An arginine stands on a helix, with a leucine beside it and a glutamate one turn along. That mix of charge and grease is our site, and it belongs to a limonene-1,2-epoxide hydrolase domain-containing protein from Actinomycetes.

Here is the target: MPVKTASDTTSDQHELRALEFFAAWGESFDAMCTPFNVLASEGVWDQRPIPKLTGPRQAMRFLRIAHRVLGLATIDVEILSIASNDDVVHTARIDRLRRADGTLIAAAPVAGVLTFDAGKITHWREYFDATGFLAQTVATSLTHPIRRLGGSLRP

And here is our starting binder, a nanobody: DVQLVESGGGLVQPGGSLRLSCAYSGSISSINIMDWYRQAPGKERELVAGIPLDGDDDADSTNYADSVKGRFTISRDSAKNTVYLQMNSLKPEDTAVYYCNAFRKSGIRTSLYWGQGTQVTVSS

In silico complex, binder last:
């Protein structure tokens, strides 16, 4: 098994892949789904209390459900801090989930831990306040009078 | 900003080869990763291959889609500001529009840039 050194280039490359992943989330729903090809086929996306998702197909299906049910179109990620050691990337960020018209579904501080092997993510654990996130989602859904697909309706 | 121009697509028979090129220009000193994506009609865009531009050793960060491993090779020529995708043993399922993508990080600011795409058609 190759030993991952503490060289700047090794840790920077894992961090760069994570940052690239989050940048795609902010572009469009299609772009959001594209980077999940970097998730290993047995890779786990763990966002408790949501059941664990294994592999790109399950992750993309979850996102498609969120798109259909909530109108999720982008996630604007604000990176507060990112660091890595060996094959593990640690992130502190604010994730802002938005509809296609730009309105907010919810915003949450998230701590994420991404483990890489052979250039792919094998484990991705997210830590966030799920109760607060749900409450925001409900509130913003109630004040967004119709789930819009490209139009704006006043609250 | 960064400009990306793909070239080298075309029509080829199964088993044939093509080399795609992606020339990058503009604010290129901060480009960190170059990727090739493809999108077949009616399908989602997928990552084909990626290469970091900021290190000597590309092996740990280079990745390939499982469906193209052993057939496709990504490479770079820094003197020409160009990334290549050598595609060998082409199959009809490789038919798609191929897109070049650049990821740029400057401090905490990140940006993605896309080329216009080049069509690859594998047909007898």
């Amino acid at each position: 098994m190759p030993v991952k050194t503490a060289s700047d280039t090794t840790s920077d490359q894992h961090e760069l892949r994570a940052l690239e992943f989050f940048a795609a989330w902010g572009e469009s729903f299609d772009a959001m789904c594209t980077p999940f090809n970097v998730l290993a086929s047995e890779g786990v996306w763990d966002q408790r209390p949501i059941p664990k998702l294994t592999g790109p197909r399950q992750a993309m299906r979850f996102l498609r459900i969120a798109h259909r049910v909530l109108g999720l179109a982008t996630i604007d990620v604000e990176i507060l801090s990112i660091a890595s050691n060996d094959d593990v990337v640690h992130t502190a960020r604010i994730d802002r989930l938005r509809r296609a018209d730009g309105t907010l579904i919810a915003a949450a501080p998230v701590a994420g831990v991404l483990t890489f092997d052979a250039g792919k993510i094998t484990h991705w654990r997210e830590y966030f306040d799920a109760t607060g996130f749900l409450a925001q989602t409900v509130a913003t859904s109630l004040t967004h009078p119709i789930r819009r697909l490209g139009g704006s309706l006043r609250p | 900003d960064v400009q990306l121009v793909e070239s080298g697509g075309g029509l080829v028979q199964p088993g044939g080869s093509l080399r795609l090129s992606c020339a990058y220009s503009g604010s290129i000193s901060s480009i960190n990763i170059m990727d090739w994506y493809r999108q077949a009609p009616g399908k989602e865009r997928e990552l084909v291959a990626g290469i970091p531009l900021d290190g000597d050793d590309d092996a740990d960060s280079t990745n390939y889609a499982d469906s193209v491993k052993g057939r496709f090779t990504i490479s770079r020529d820094s003197a020409k500001n160009t990334v290549y995708l050598q595609m060998n043993s082409l199959k009809p399922e490789d038919t798609a529009v191929y897109y070049c993508n650049a990821f740029r990080k400057s401090g905490i600011r990140t940006s993605l840039y896309w080329g216009q795409g080049t069509q690859v058609t594998v047909s007898s």

Every structure and binding outcome I describe is a computer prediction, with nothing measured. I number each chain sequentially, without an antibody numbering scheme.

The arginine is the target's R17, and its neighbours are L16 and E20. The binder meets this surface with its three loops, CDR1, CDR2 and CDR3, and some framework. Each variant is built on the running best and compared with it, so try guessing as we go.

We begin with D35Y in CDR1. The binder's aspartate forms a salt bridge with target R17, but also sits near the like charge of E20. Should this swap be made, predicted recognition of the target deteriorates sharply. The variant finds no reliable placement. I infer that the bridge outweighs the repulsion, though tyrosine's bulk may also hurt. We keep the starting design.

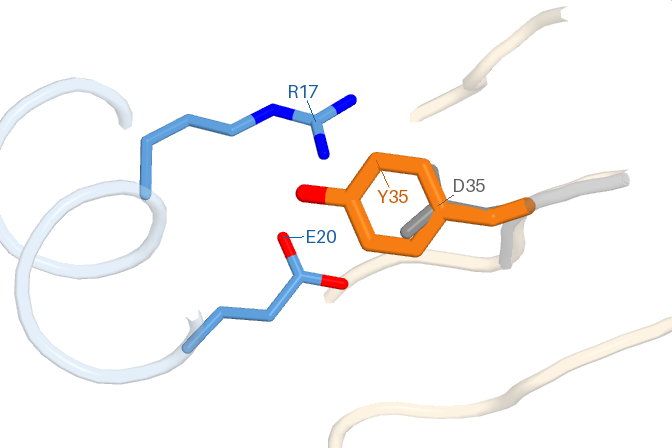
D35Y is laid onto the earlier pose, with the old side chain gray, the new one orange, and target R17 and E20 blue. The close-ups each come from a single predicted structure, whose polar contacts are dashed; the description keeps to bonds found in a majority of the models.

Next is N32K, also in CDR1, where the asparagine rests against target L16. This variant is predicted to bind more tightly than the running best, and takes its place. The lysine rests against the same leucine. Its longer carbon chain may suit that greasy neighbour, but the contacts alone don't explain the gain.

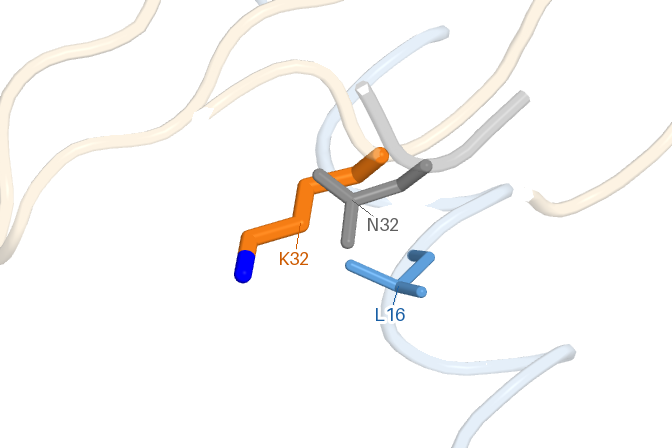
N32K is shown beside target L16.

Now take D35R+D54V+F103W+K105G. The binder's D35 pairs with target R17, and D54 in CDR2 grazes L16. In CDR3, F103 lies against target L19, E20 and A23, and K105 against L19. On the prediction, I'd call this a heavy loser for binding. No dependable pose emerges. An arginine facing target R17 could well repel it, but I can't separate that from the other swaps.

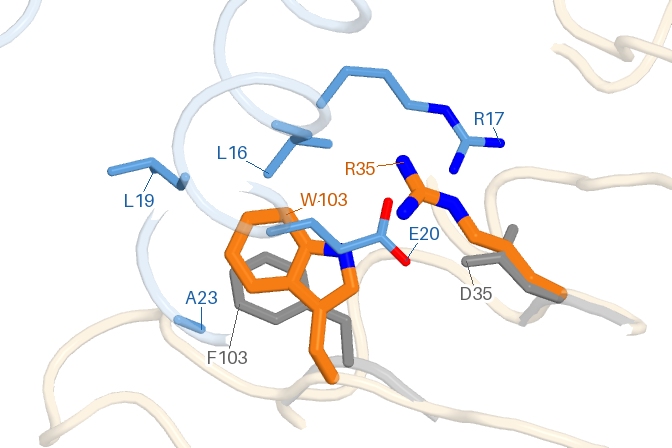
F103W and D35R are laid onto the earlier pose, near target L16, R17, L19, E20 and A23.

What about F103N alone? It replaces the ring covering target L19, E20 and A23 with a small amide. In the model, F103N appears severely detrimental to binding. The complex is too uncertain to read new contacts from. Probably a short polar group cannot replace the broad nonpolar face that phenylalanine offers this helix.

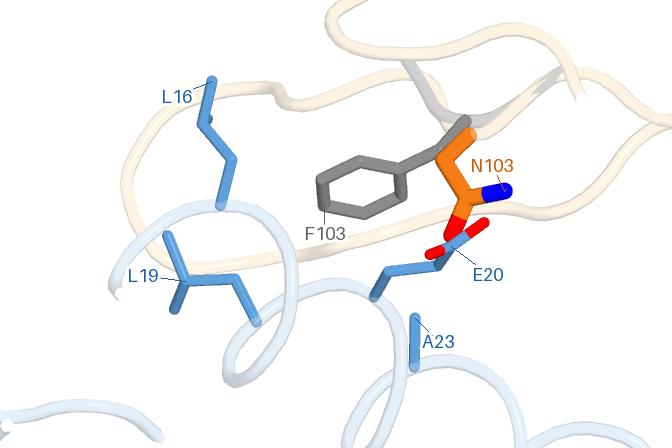
F103N is overlaid on the earlier pose beside target L16, L19, E20 and A23.

Over in CDR2 we have P52I, at a proline that leans on target Q13. Under P52I, computed binding is better, so I52 joins K32 in the running best. The isoleucine keeps the contact with Q13 and also reaches target R17. A likely reason is that its branched side chain covers more of the carbon stems of those polar residues.

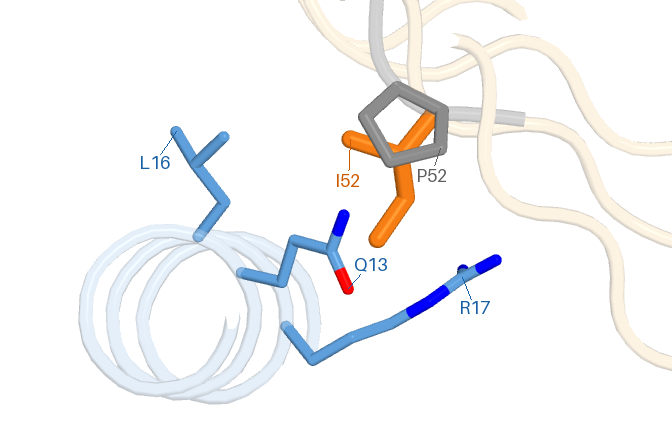
P52I is shown with target Q13, L16 and R17.

Consider G50Y+I52V+F103L+L112Y. In CDR2, G50 skims target R17, and I52 meets Q13 and R17. In CDR3, F103 covers the patch around target L19, and L112 lies along A23, A24 and E27. Swapping these in is expected to leave a far weaker binder. It has no trustworthy pose. Two side chains grow and two shrink, so crowding and gaps are both plausible.

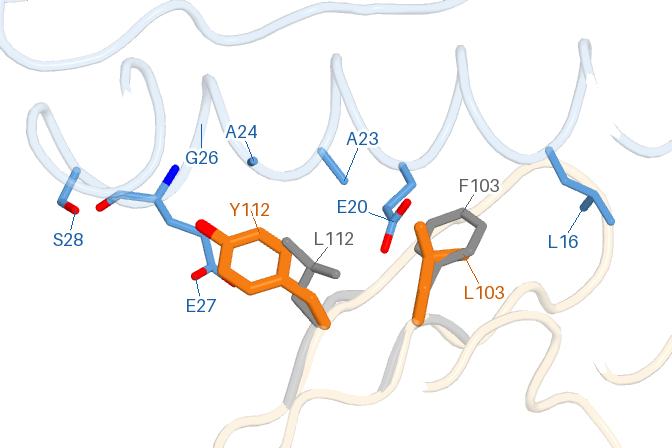
L112Y and F103L are laid onto the earlier pose, with target residues including L16, E20, A23, A24 and E27.

Then comes K32I+D35R+K105V+L112N. The binder's lysines touch target L16 and L19 respectively, its aspartate bridges to R17, and its leucine covers A23, A24 and E27. Should these swaps be made, modelled recognition falls steeply. There is no settled complex to inspect. I suspect the charge reversal again, perhaps compounded by putting an amide against the target's alanines.

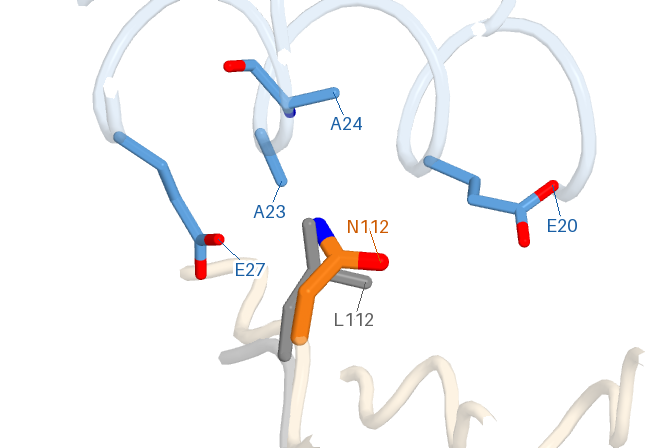
L112N is overlaid on the earlier pose near target E20, A23, A24 and E27.

Let's try L53F+D56G+I108L+T110V. The binder's L53 and D56 in CDR2 and I108 in CDR3 have no lasting contact, while T110 just brushes target A23. This variant is predicted to bind about as tightly as the running best, which stays. The new L108 grazes the target's strand residues I79, L80 and I82, and V110 grazes L19 and A23. Such light touches may add too little to matter.

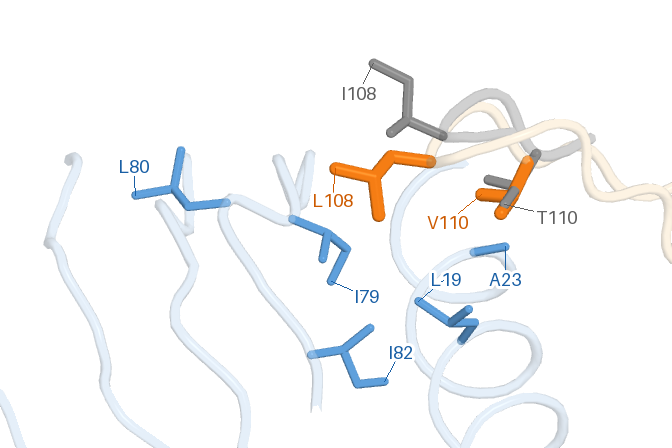
I108L and T110V are shown with target L19, A23, I79, L80 and I82.

Here is D35T+I52N+K105R+L112R. It changes the binder's bridge to target R17, its isoleucine on Q13 and R17, its lysine on L19, and its leucine on A23, A24 and E27. I'd call it a big loser for predicted binding. The binder can't be placed with confidence. Giving up a charge pair and two hydrophobic side chains together is a plausible cause.

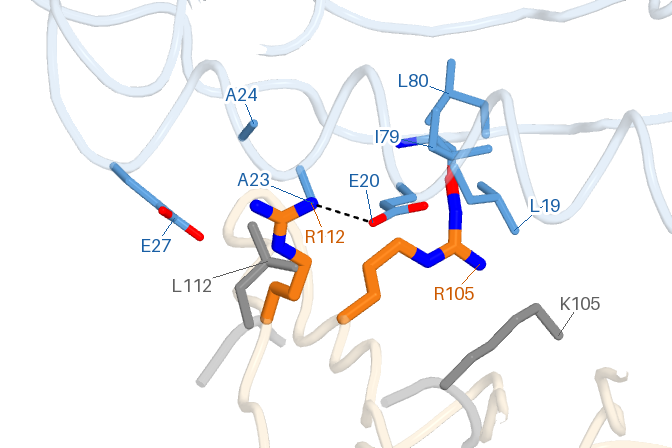
L112R and K105R are shown with target residues including L19, A23, A24, E27 and I79.

Now L112S by itself, at the CDR3 leucine lying across target A23, A24 and E27. L112S appears detrimental to computed binding. The serine does make a hydrogen bond to target E27, but the leucine's packing is gone. Alanines leave a low, nonpolar patch on a helix, and covering it seems worth more than that hydrogen bond.

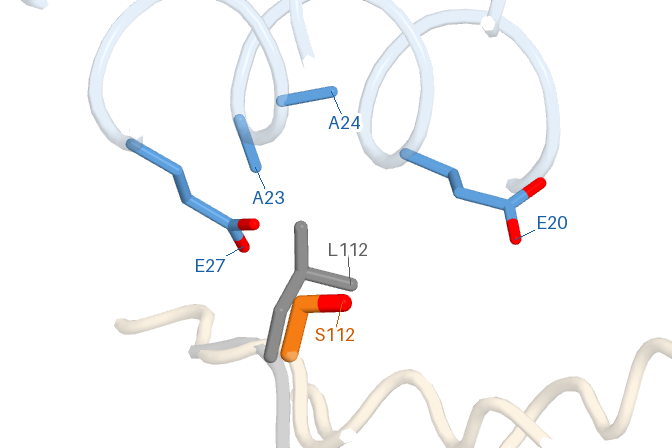
L112S is shown beside target E20, A23, A24 and E27.

Back in CDR2, D58Y replaces an aspartate that has no regular partner on the target. Under D58Y, predicted binding is essentially unaffected, and we keep D58. The tyrosine both lies against target T9 and hydrogen-bonds to it. Those new contacts don't explain the flat result, which is a useful warning against judging a design by contacts alone.

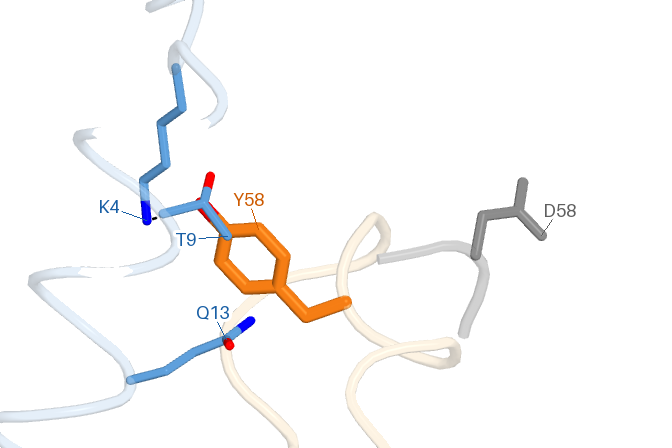
D58Y is shown near target K4, T9 and Q13, with the old binder laid onto the new pose.

Our next variant is D35S+I51Q+I52V+F103H. The binder's D35 pairs with target R17, I51 brushes it, I52 meets it and Q13, and F103 covers L19, E20 and A23. Swapping these in leaves a much weaker binder in the prediction. The pose is different: S35 holds nothing steadily, Q51 and H103 only skim target L16 and L19 respectively, and V52 sits against D12, Q13 and L16. Perhaps losing both bridge and ring lets the binder settle elsewhere.

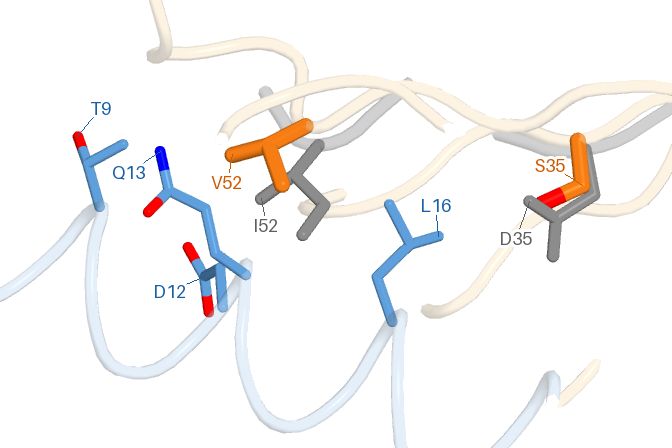
I52V and D35S are shown with target T9, D12, Q13 and L16, the old binder laid onto the new pose.

With F103K, a positive side chain replaces the ring on target L19, E20 and A23. Should we make it, recognition is expected to deteriorate greatly. You might picture a salt bridge to target E20, but no credible pose supports one. As with asparagine, the likely trouble is the loss of a wide hydrophobic surface.

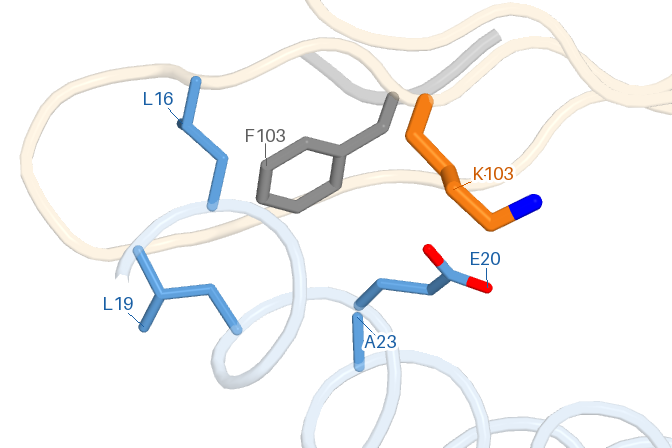
F103K is shown with target L16, L19, E20 and A23.

D35G removes the binder side chain that sits by the opposite charge of target R17 and the like charge of E20. This variant is modelled as binding far less tightly than the running best. Glycine makes no stable contact, the pose shifts, and the binder's I33 loses its hold on target R17. Since both tiny glycine and bulky tyrosine do badly, the missing salt bridge is the simplest shared explanation.

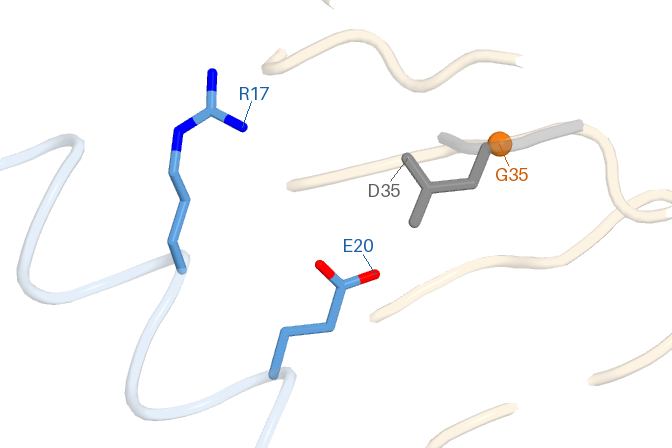
D35G is shown beside target R17 and E20.

Now D54V alone, at a CDR2 aspartate that in the running best lightly touches target K4 and T9. I'd call it neutral for predicted binding, and it isn't carried forward. The valine settles against target Q13, apparently trading one modest contact for another. That suggests it was not the main problem in the earlier group that included it.

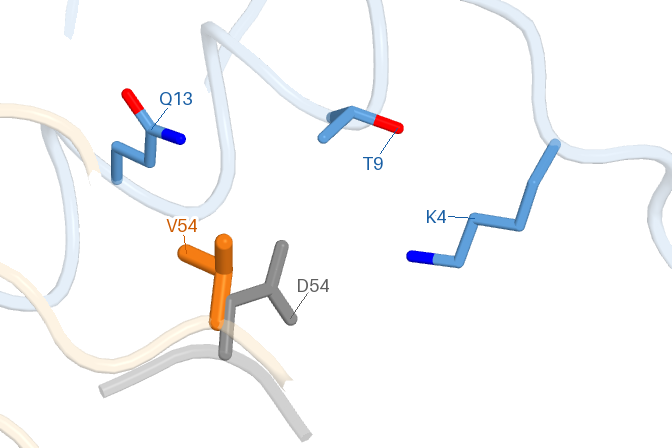
D54V is shown with target K4, T9 and Q13.

Take D35T+G50Q+I51P+F103M. The binder's D35 bridges to target R17, G50 and I51 graze that arginine, and F103 lies on L19, E20 and A23. The combination appears strongly detrimental to modelled binding. No convincing arrangement comes out. Bridge and ring are both gone, and proline might distort the backbone, but I can't divide the blame.

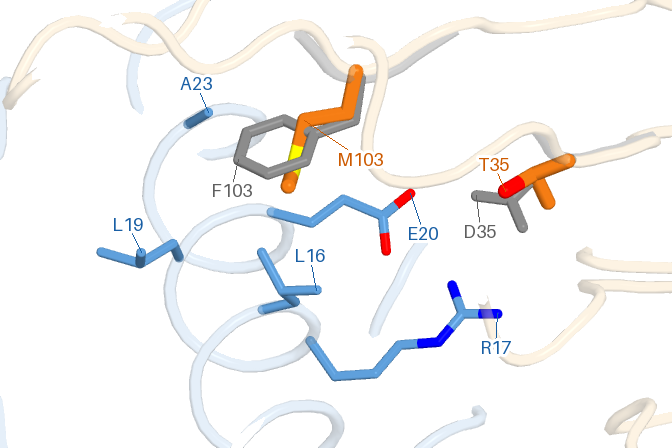
F103M and D35T are laid onto the earlier pose, beside target L16, R17, L19, E20 and A23.

Then there is D54T+N101D+F103V+T110N. The binder's D54 skims target K4 and T9. In CDR3, N101 and T110 brush target E20 and A23 respectively, while F103 covers both and L19. Under these swaps, computed binding is far worse. With the pose uncertain, I can only suggest that valine is too small for the ring's job, and that D101 may repel target E20.

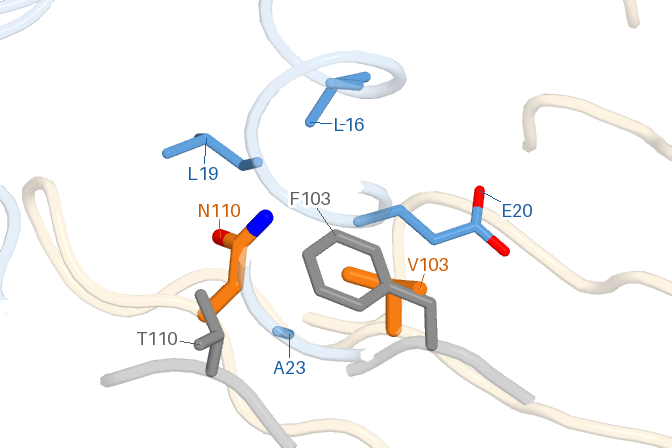
F103V and T110N are shown with target L16, L19, E20 and A23.

Now consider D54G+G55E+K105R+I108L. In CDR2, D54 grazes target K4 and T9, and G55 has no steady partner. In CDR3, K105 rests on target L19, and I108 makes no lasting contact. Swapping these in is predicted to give a stronger binder, our new running best. R105 forms a salt bridge with target E15 and lies across L16 and L19, while L108 sits against target I79. Neither G54 nor E55 holds the target. Arginine is a tempting explanation, since its stem can cover leucines while its tip reaches an acid, and I108L appeared earlier in a group that changed little. Still, no variant isolates it.

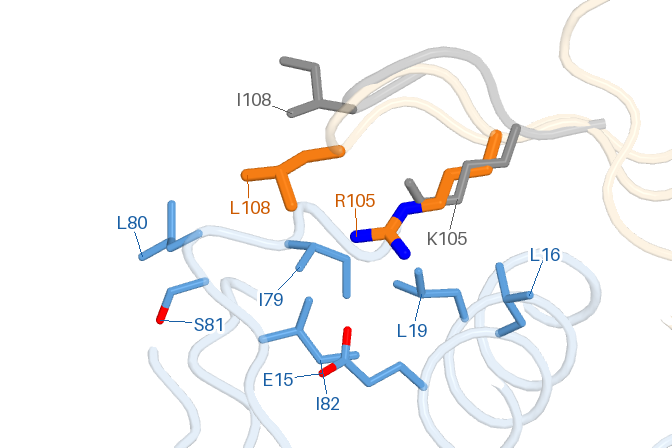
K105R and I108L are shown with target residues including E15, L16, L19 and I79.

That variant is our overall best. It carries N32K+P52I+D54G+G55E+K105R+I108L and is predicted to bind far better than the start, with a confidently modelled interface.

Here is its sequence: DVQLVESGGGLVQPGGSLRLSCAYSGSISSIKIMDWYRQAPGKERELVAGIILGEDDDADSTNYADSVKGRFTISRDSAKNTVYLQMNSLKPEDTAVYYCNAFRRSGLRTSLYWGQGTQVTVSS

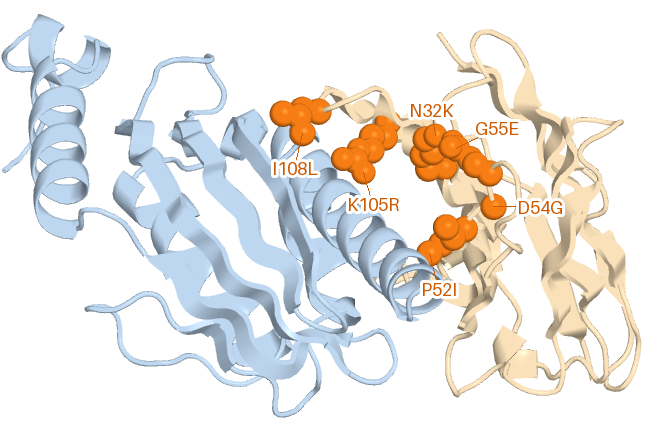
The whole final complex has the target in pale blue and the binder in pale orange, with side chains that differ from the start as orange spheres.

So what does this target want? The predictions favor an aspartate at binder position 35 to pair with target R17, a phenylalanine at 103 over L19 and E20, and a leucine at 112 across A23, A24 and E27. They also favor lysine at 32 against target L16 and isoleucine at 52 against Q13. Arginine at 105 by target E15 and leucine at 108 by I79 are supported as part of a group.

The binder's I33 also lies on target L16, R17 and E20. From the framework, Y37 meets target T34, E44 bridges to R64, and S61 and N63 hydrogen-bond to Q13 and R17 respectively. None of these is varied here, so their weight is unknown.

The predictions argue against giving up the acid at 35 or trading the hydrophobic side chains at 103 and 112 for polar ones, and they offer little for extra contacts from 54 or 58. They favor keeping the salt bridge and the nonpolar cover on the helix, then improving the fit right beside them.